# A minibinder for a mitochondrial carrier protein from Triparma

A phenylalanine near the start of the target chain lies where all three helices of a 63-residue minibinder meet the target. The target is a mitochondrial carrier protein from Triparma, possibly only one domain of it. All structures and binding effects described here are computed, and none has been measured.

Target sequence: MDPSDQQRIAQESFASIFAGVAATLTGHPLDIAKVLQQTGRKSVSSAVLSNPFRGLGPPIFSSASTTLVTFSLFNNLYYSPLTNGFIAGLGTAIITTPLDLLKIRQQLNKASLTSLVSSGSISSISSKLFNGFSVNCLREGIFTSVYLGIYKEIRPTQPTLLQIILASSSTGAVAWVASYPFDVIKTLQQSEGITITSAFNRVYSQHDTWKGFFRGCGVGTVRAILVTGSRLAVYEYIMANVQ

Starting design: DDDDDDGKDVAKKLLKLYKKAVKDNNLNPRQVAFEILIEMNLAFDEGGSFKVFLDLLKAYIKA

Folding the sequences together gives this model.
Amino acid sequence: MDPSDQQRIAQESFASIFAGVAATLTGHPLDIAKVLQQTGRKSVSSAVLSNPFRGLGPPIFSSASTTLVTFSLFNNLYYSPLTNGFIAGLGTAIITTPLDLLKIRQQLNKASLTSLVSSGSISSISSKLFNGFSVNCLREGIFTSVYLGIYKEIRPTQPTLLQIILASSSTGAVAWVASYPFDVIKTLQQSEGITITSAFNRVYSQHDTWKGFFRGCGVGTVRAILVTGSRLAVYEYIMANVQ
Amino acid sequence: DDDDDDGKDVAKKLLKLYKKAVKDNNLNPRQVAFEILIEMNLAFDEGGSFKVFLDLLKAYIKA
């Protein structure tokens, strides 16, 4: 490997890992608050106040590895920034599709890893793990194209920290809204095991308009602002200050 | 007290791995990044906290 490429790839990879950790740390209190709201446990709230970042290992590993893959793909393609973002999103979807499925179904107590594996063939296991893959490709492709692609186009040559946060948070919020209908459909497919058409019809019939695909989007936008802003802020800071 | 020392020791180890990945053309930088992720994840699993992350970041900035 060329020595200049060795240094650049190492810096990008390191910055990506730390960016993913930062994203998890900023989003995790909101995730804990959501769990407390859903369970209503008084003793759990006392424990969370003493250590609000408990149980961070698995989320950190997932977020940091995903960020490494996404940013590695984005930074090593030579098309337009929007195209690079979309392709990076497609690659990211390969990783996030099975992870999101397992997370969603475990939350619903519908499947264990054992029951999934016991279904038999490698082909059958693969098709179950990749339920919703096509829609997740659109979700991740659109999100990453807007988040990273537009960010790269609006980024100043030597941005201040504030410029990085504002640009990344704004593109992150827009990316969240733009990808949200696909997130809704994918989540229904993975939670219920239904087709794209059935998921679409369920959302549309419940709300009688296309606006139903955006119900609840505002709640996630606040989280997206914090997560996407912190991710690129940490990434850019490390790339500028660590050799 | 021990938390501060543990965080600094992990940060020194991770910085050493990073510097090795930058200079050694025979190493795969993405594989070394994965090793760094494993070490960070272990630090958080051992009762690690936001403080551990801040200590790691501070050590890297000072280097």

That residue, the target's Phe14, touches the binder's Tyr18, Ile36 and Tyr60. Around it the site is mostly helical and hydrophobic, with a polar edge at Gln6. Each step makes several replacements in the best design so far and is compared with that design.

## Step 1: Y18D, R30I and N41Q

The binder's Tyr18 lies against the target's Ala10, Gln11, Phe14, Val242 and Gln243, and hydrogen-bonds to the Gln243 backbone. Arg30 meets the target's Ile9 and hydrogen-bonds to its Ser72, while Asn41 touches its Gly57. The variant comes out behind in the prediction, with no reliable placement on the target. Exchanging a well-packed ring for a small charged group is a plausible cause.

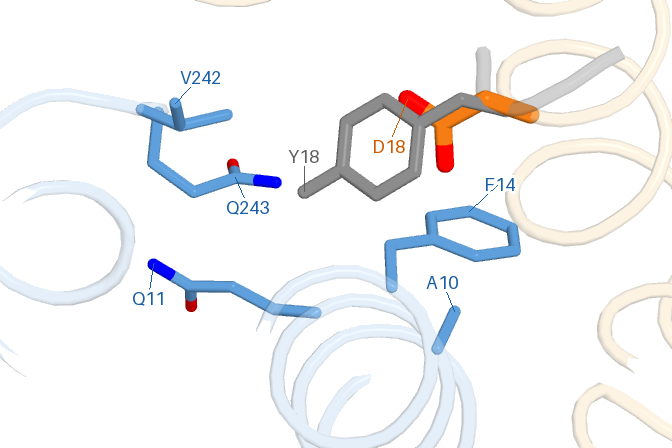
Y18D beside the target's Ala10, Phe14 and Gln243, with the old side chain gray, the new one orange and target residues blue. Dashes in these pictures mark polar contacts in a single prediction; the text goes by what most predictions agree on, which may be fewer bonds.

## Step 2: R30S and F50L

Arg30 reaches the target's Ile9 and Ser72, and Phe50 rests on the target's Leu25 and Phe53. The pair is predicted to impair binding, and the docking becomes uncertain. Both new side chains are smaller, so lost packing may be responsible.

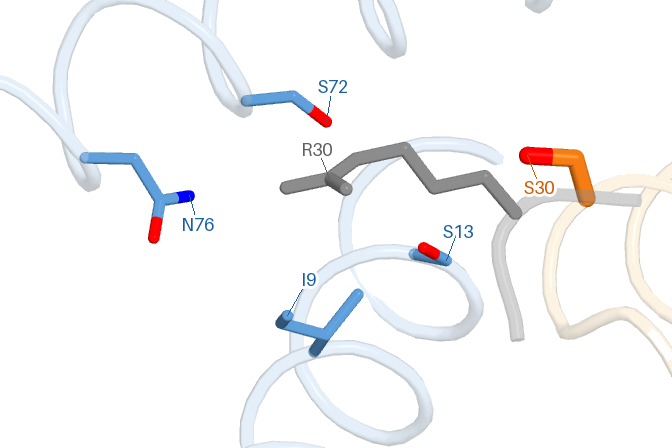
R30S near the target's Ile9, Ser13 and Ser72.

## Step 3: Y18W, M40Q and I61S

Tyr18 sits beside the target's Phe14, Met40 grazes its Ile17 and Val21, and Ile61 leans on its Tyr237. In the prediction this design falls behind and lacks a dependable pose. Tryptophan may not fit the tyrosine's space, and the other replacements put polar groups against hydrophobic surface.

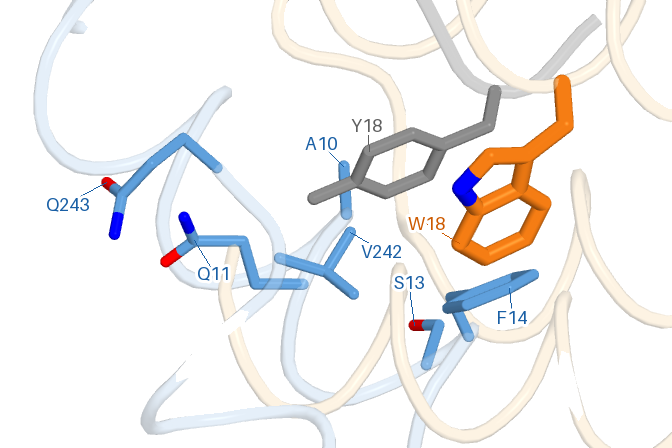
Y18W, overlaid on the earlier design's pose, among the target's Ala10, Phe14 and Val242.

## Step 4: V22A, Y60V and I61L

Val22, Tyr60 and Ile61 contact the target's Gln7, Phe14 and Tyr237, respectively. Predicted binding weakens, and no trustworthy complex emerges. All three contacts change size or shape at once, so their effects cannot be separated.

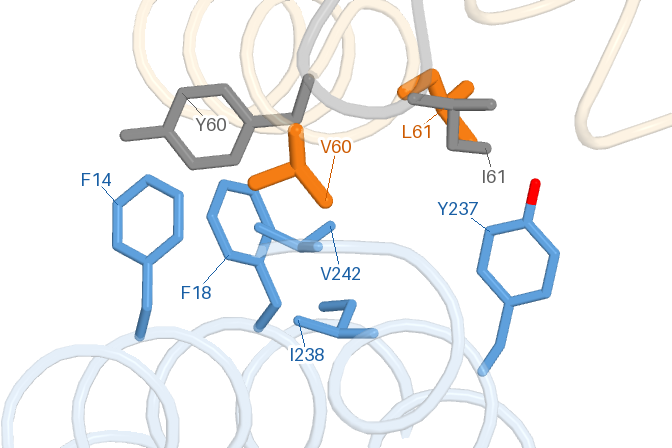
Y60V and I61L near the target's Phe14, Phe18 and Tyr237.

## Step 5: D24S and R30L

Asp24, in the binder's first loop, hydrogen-bonds through its backbone to the target's Gln6, and Arg30 bridges the target's Ile9 and Ser72. The result comes out behind in the prediction, its position unresolved. Serine could keep a backbone bond, but might alter the loop that presents it.

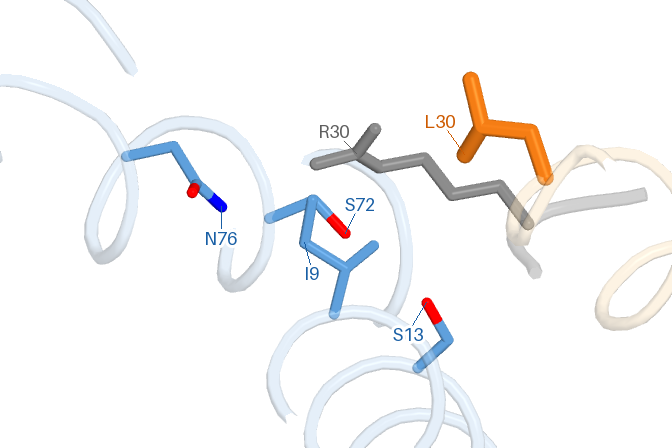
R30L near the target's Ile9 and Ser72.

## Step 6: L27K, P29H and N41Q

The backbone of Leu27 bonds to the target's Gln6, Pro29 nestles against the target's Gln6, Ile9 and Ala10, and Asn41 meets its Gly57. These replacements are predicted to impair binding and leave the pose in doubt. Proline suits the start of a helix, and a bulkier, polar histidine may fit this close contact poorly.

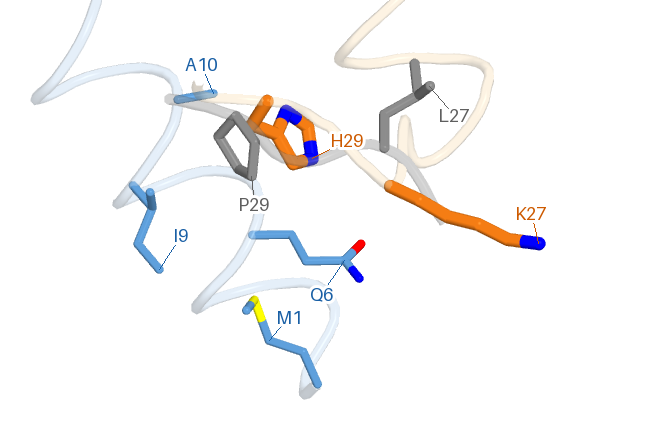
P29H and L27K beside the target's Gln6, Ile9 and Ala10.

## Step 7: Y18P, N41D and F50E

Tyr18 adjoins the target's Phe14, Asn41 its Gly57, and Phe50 its Leu25 and Phe53. The prediction puts this variant behind, without a credible docking. Proline probably disturbs the first helix, and the new acidic groups would face largely nonpolar surface.

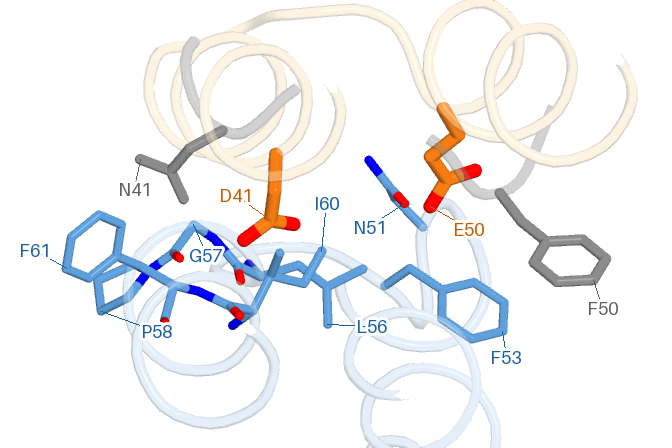
N41D and F50E, overlaid on the earlier design's pose, near the target's Phe53, Gly57 and Phe61.

## Step 8: N25M and P29Q

Asn25 touches the target's Pro3, and Pro29 fits against the target's Gln6, Ile9 and Ala10. Binding is predicted to suffer, and the placement is again unreliable. Losing Pro29 is shared with step 6 and is a reasonable suspect. The starting design remains the best design so far.

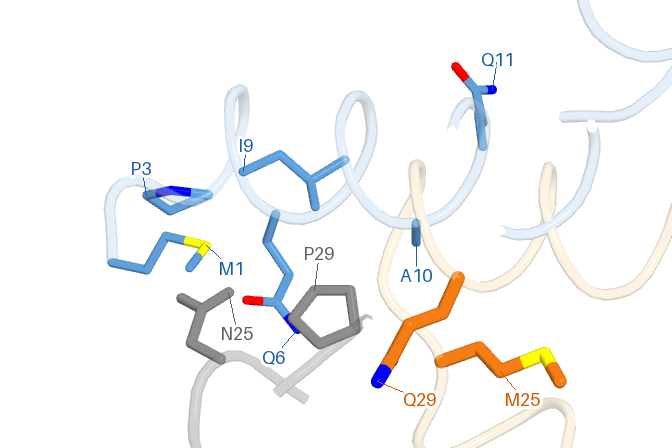
P29Q and N25M, overlaid on the earlier design's pose, near the target's Pro3, Gln6 and Ile9.

## Step 9: N41S, D45E and Y60V

Asn41 contacts the target's Gly57, Asp45 only brushes its Gly57 and Pro58, and Tyr60 lies on its Phe14. This combination comes out far ahead in the prediction and is carried forward.

Ser41 now meets the target's Phe61. The longer Glu45 reaches the target's Gly55 and Gly57, hydrogen-bonding to the Gly57 backbone, and Val60 touches both its Phe14 and Phe18. The binder's Ile36 and Met40 settle onto the target's Ile17, and Phe44 onto its Val21, although some packing on its Ser13 and Ser72 is lost. The second helix seems to seat more closely along the hydrophobic surface. No single replacement can take the credit, and Y60V was also part of the losing variant in step 4.

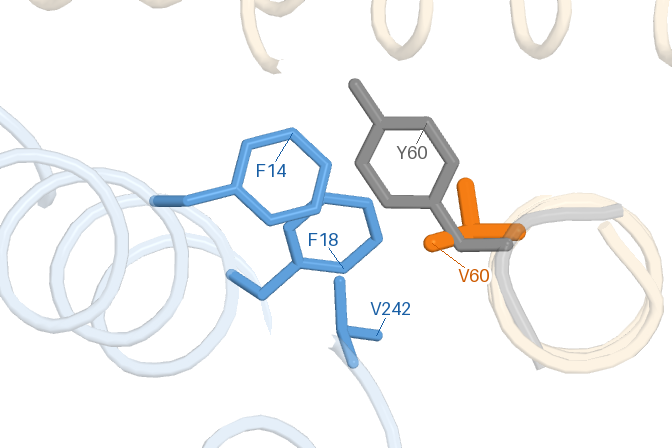
Y60V beside the target's Phe14, Phe18 and Val242.

## Step 10: N25K, R30V and L56P

Asn25 now skims the target's Met1, Pro3 and Gln6, while Arg30 rests on its Ile9 and Leu56 on its Phe18. The set is predicted to impair binding and is dropped. Lys25 contacts the target's Pro3 and Val30 its Leu68, but Pro56 nearly loses the target's Phe18, and the binder's Met40 leaves the target's Ile17. A proline distorting the third helix is a likely explanation.

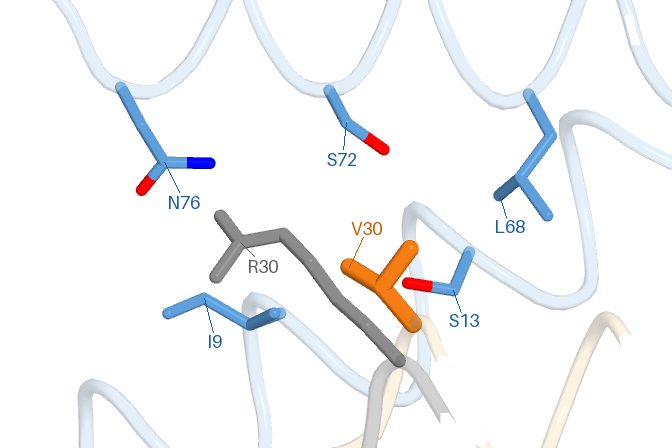
R30V near the target's Ile9, Leu68 and Ser72.

## Step 11: N25V, V60K and I61V

Asn25 lightly touches the target's N-terminal residues, Val60 covers its Phe14 and Phe18, and Ile61 meets its Tyr237 and Asn241. The variant comes out far behind in the prediction. Val25 gains a hold on the target's Pro3 and Gln6, but neither Lys60 nor Val61 keeps a steady contact, and the binder's Met40 and Phe44 lose hydrophobic packing. A charge beside aromatic rings and a shorter neighbor probably loosen the third helix.

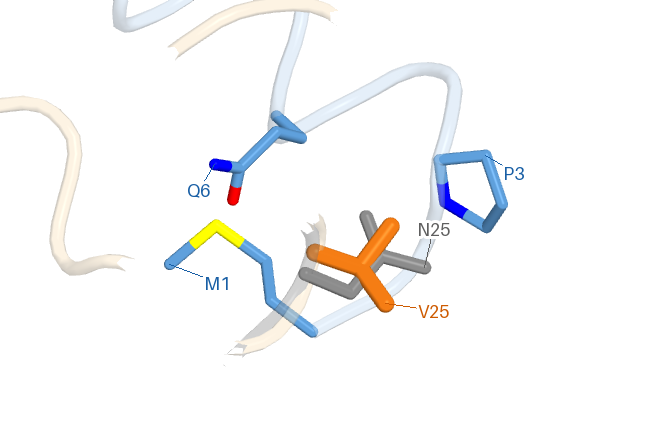
N25V near the target's Met1, Pro3 and Gln6.

## Step 12: R30V and K58D

Arg30 lies on the target's Ile9, whereas Lys58 has no lasting target contact. The prediction is essentially unchanged, and neither replacement is kept. Val30 only grazes the target's Ile9 and Ser13, Asp58 stays clear, and the binder's Phe34 picks up the target's Leu68. Arginine appears dispensable here, suggesting that the loss in step 10 arose from the other replacements.

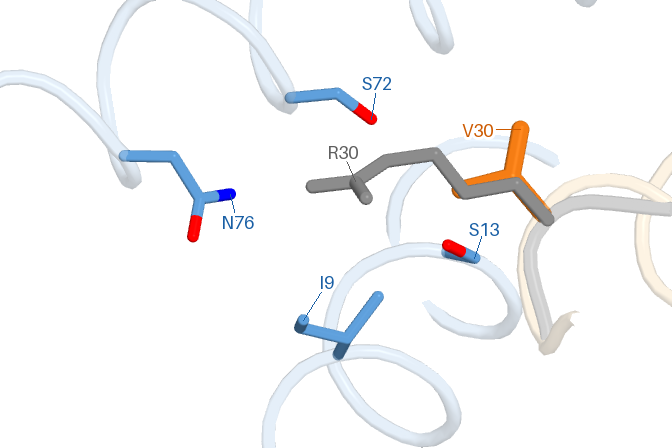
R30V near the target's Ile9 and Ser13.

## Step 13: N25P and L56I

Asn25 makes glancing contact with the target's Met1, Pro3 and Gln6, and Leu56 sits on its Phe18. Together the replacements are predicted to improve binding, and both are carried forward. Pro25 only brushes the target's Gln6, Ile56 retains its Phe18, and the binder's Leu14 gains the target's Phe14 and Phe18. Proline may stiffen the loop, or isoleucine may help neighboring side chains close around the rings.

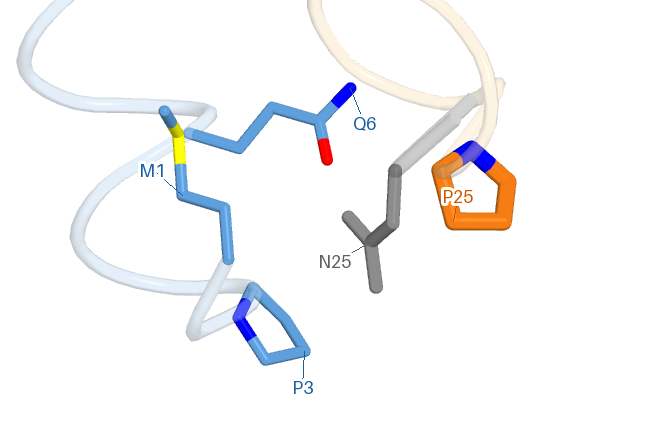
N25P near the target's Met1, Pro3 and Gln6.

## Step 14: D6K and V52A

Neither Asp6 nor Val52 touches the target consistently. The variant comes out level in the prediction and is not retained. Lys6 and Ala52 also make no steady contact, which probably explains the lack of effect.

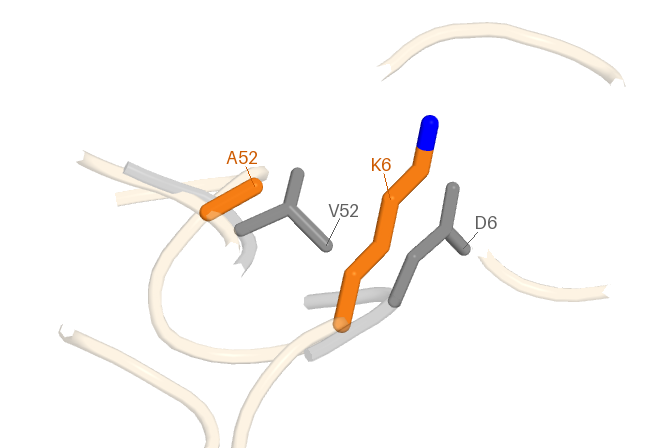
D6K and V52A, with no target residue close enough to be drawn.

## Step 15: R30W, L37Q and S41K

Arg30 touches the target's Ile9 and hydrogen-bonds to its Ser72. Leu37 lies among the target's Ile17, Phe61, Ala64 and Ser65, and Ser41 meets its Phe61. Predicted binding stays about the same, so the set is not adopted. Trp30 preserves the arginine's contacts, Gln37 keeps the leucine's neighbors while hydrogen-bonding to the target's Ser65, and Lys41 spans the target's Gly57 and Phe61. The binder's Glu45 loses its bond to the target's Gly57, so gains and losses may cancel.

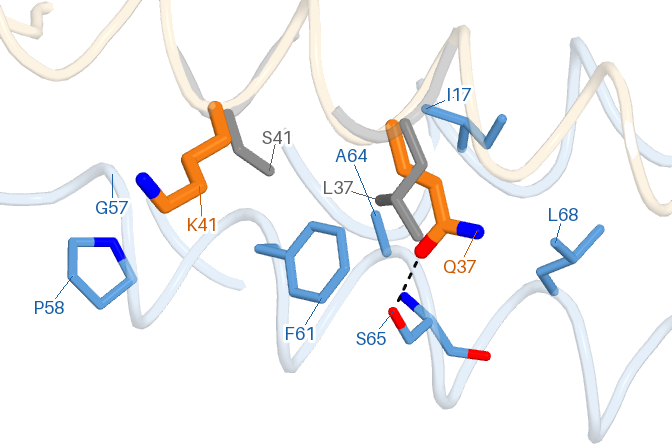
L37Q and S41K near the target's Gly57, Phe61 and Ser65.

## The final design

The best design overall comes from step 13 and carries N25P, N41S, D45E, L56I and Y60V. It comes out far ahead of the start in the prediction, with a confidently modelled interface.

Final sequence: DDDDDDGKDVAKKLLKLYKKAVKDPNLNPRQVAFEILIEMSLAFEEGGSFKVFLDILKAVIKA

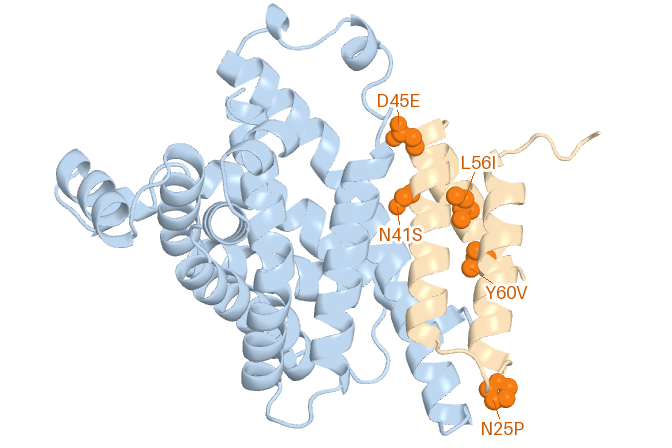
The final complex, with the target pale blue, the binder pale orange and side chains that differ from the start as orange spheres.

## What the target wants from a binder

The predictions favor hydrophobic cover for the target's Phe14 and Phe18, supplied by the binder's Leu14, Tyr18, Ile36, Ile56, Leu57 and Val60. The binder's Met40, Phe44, Phe50 and Phe53 extend that cover along the target's Ile17, Val21 and Leu25, and Leu37 meets its Phe61. At the edges, the favored design offers backbone hydrogen bonds from positions 21, 24 and 27 to the target's Gln6, has proline at 25, and pairs Ser41 with a Glu45 that reaches the target's Gly57 backbone.

The binder's Tyr18, Pro29, Phe50 and Ile61 are best kept, since every variant replacing them falls behind, though always alongside other replacements. Position 30 appears more tolerant in the improved designs, and positions 6, 52 and 58 seem to matter little. The predictions argue against proline in the middle of a helix, charges at positions 18, 50 or 60, and a shorter side chain at 61.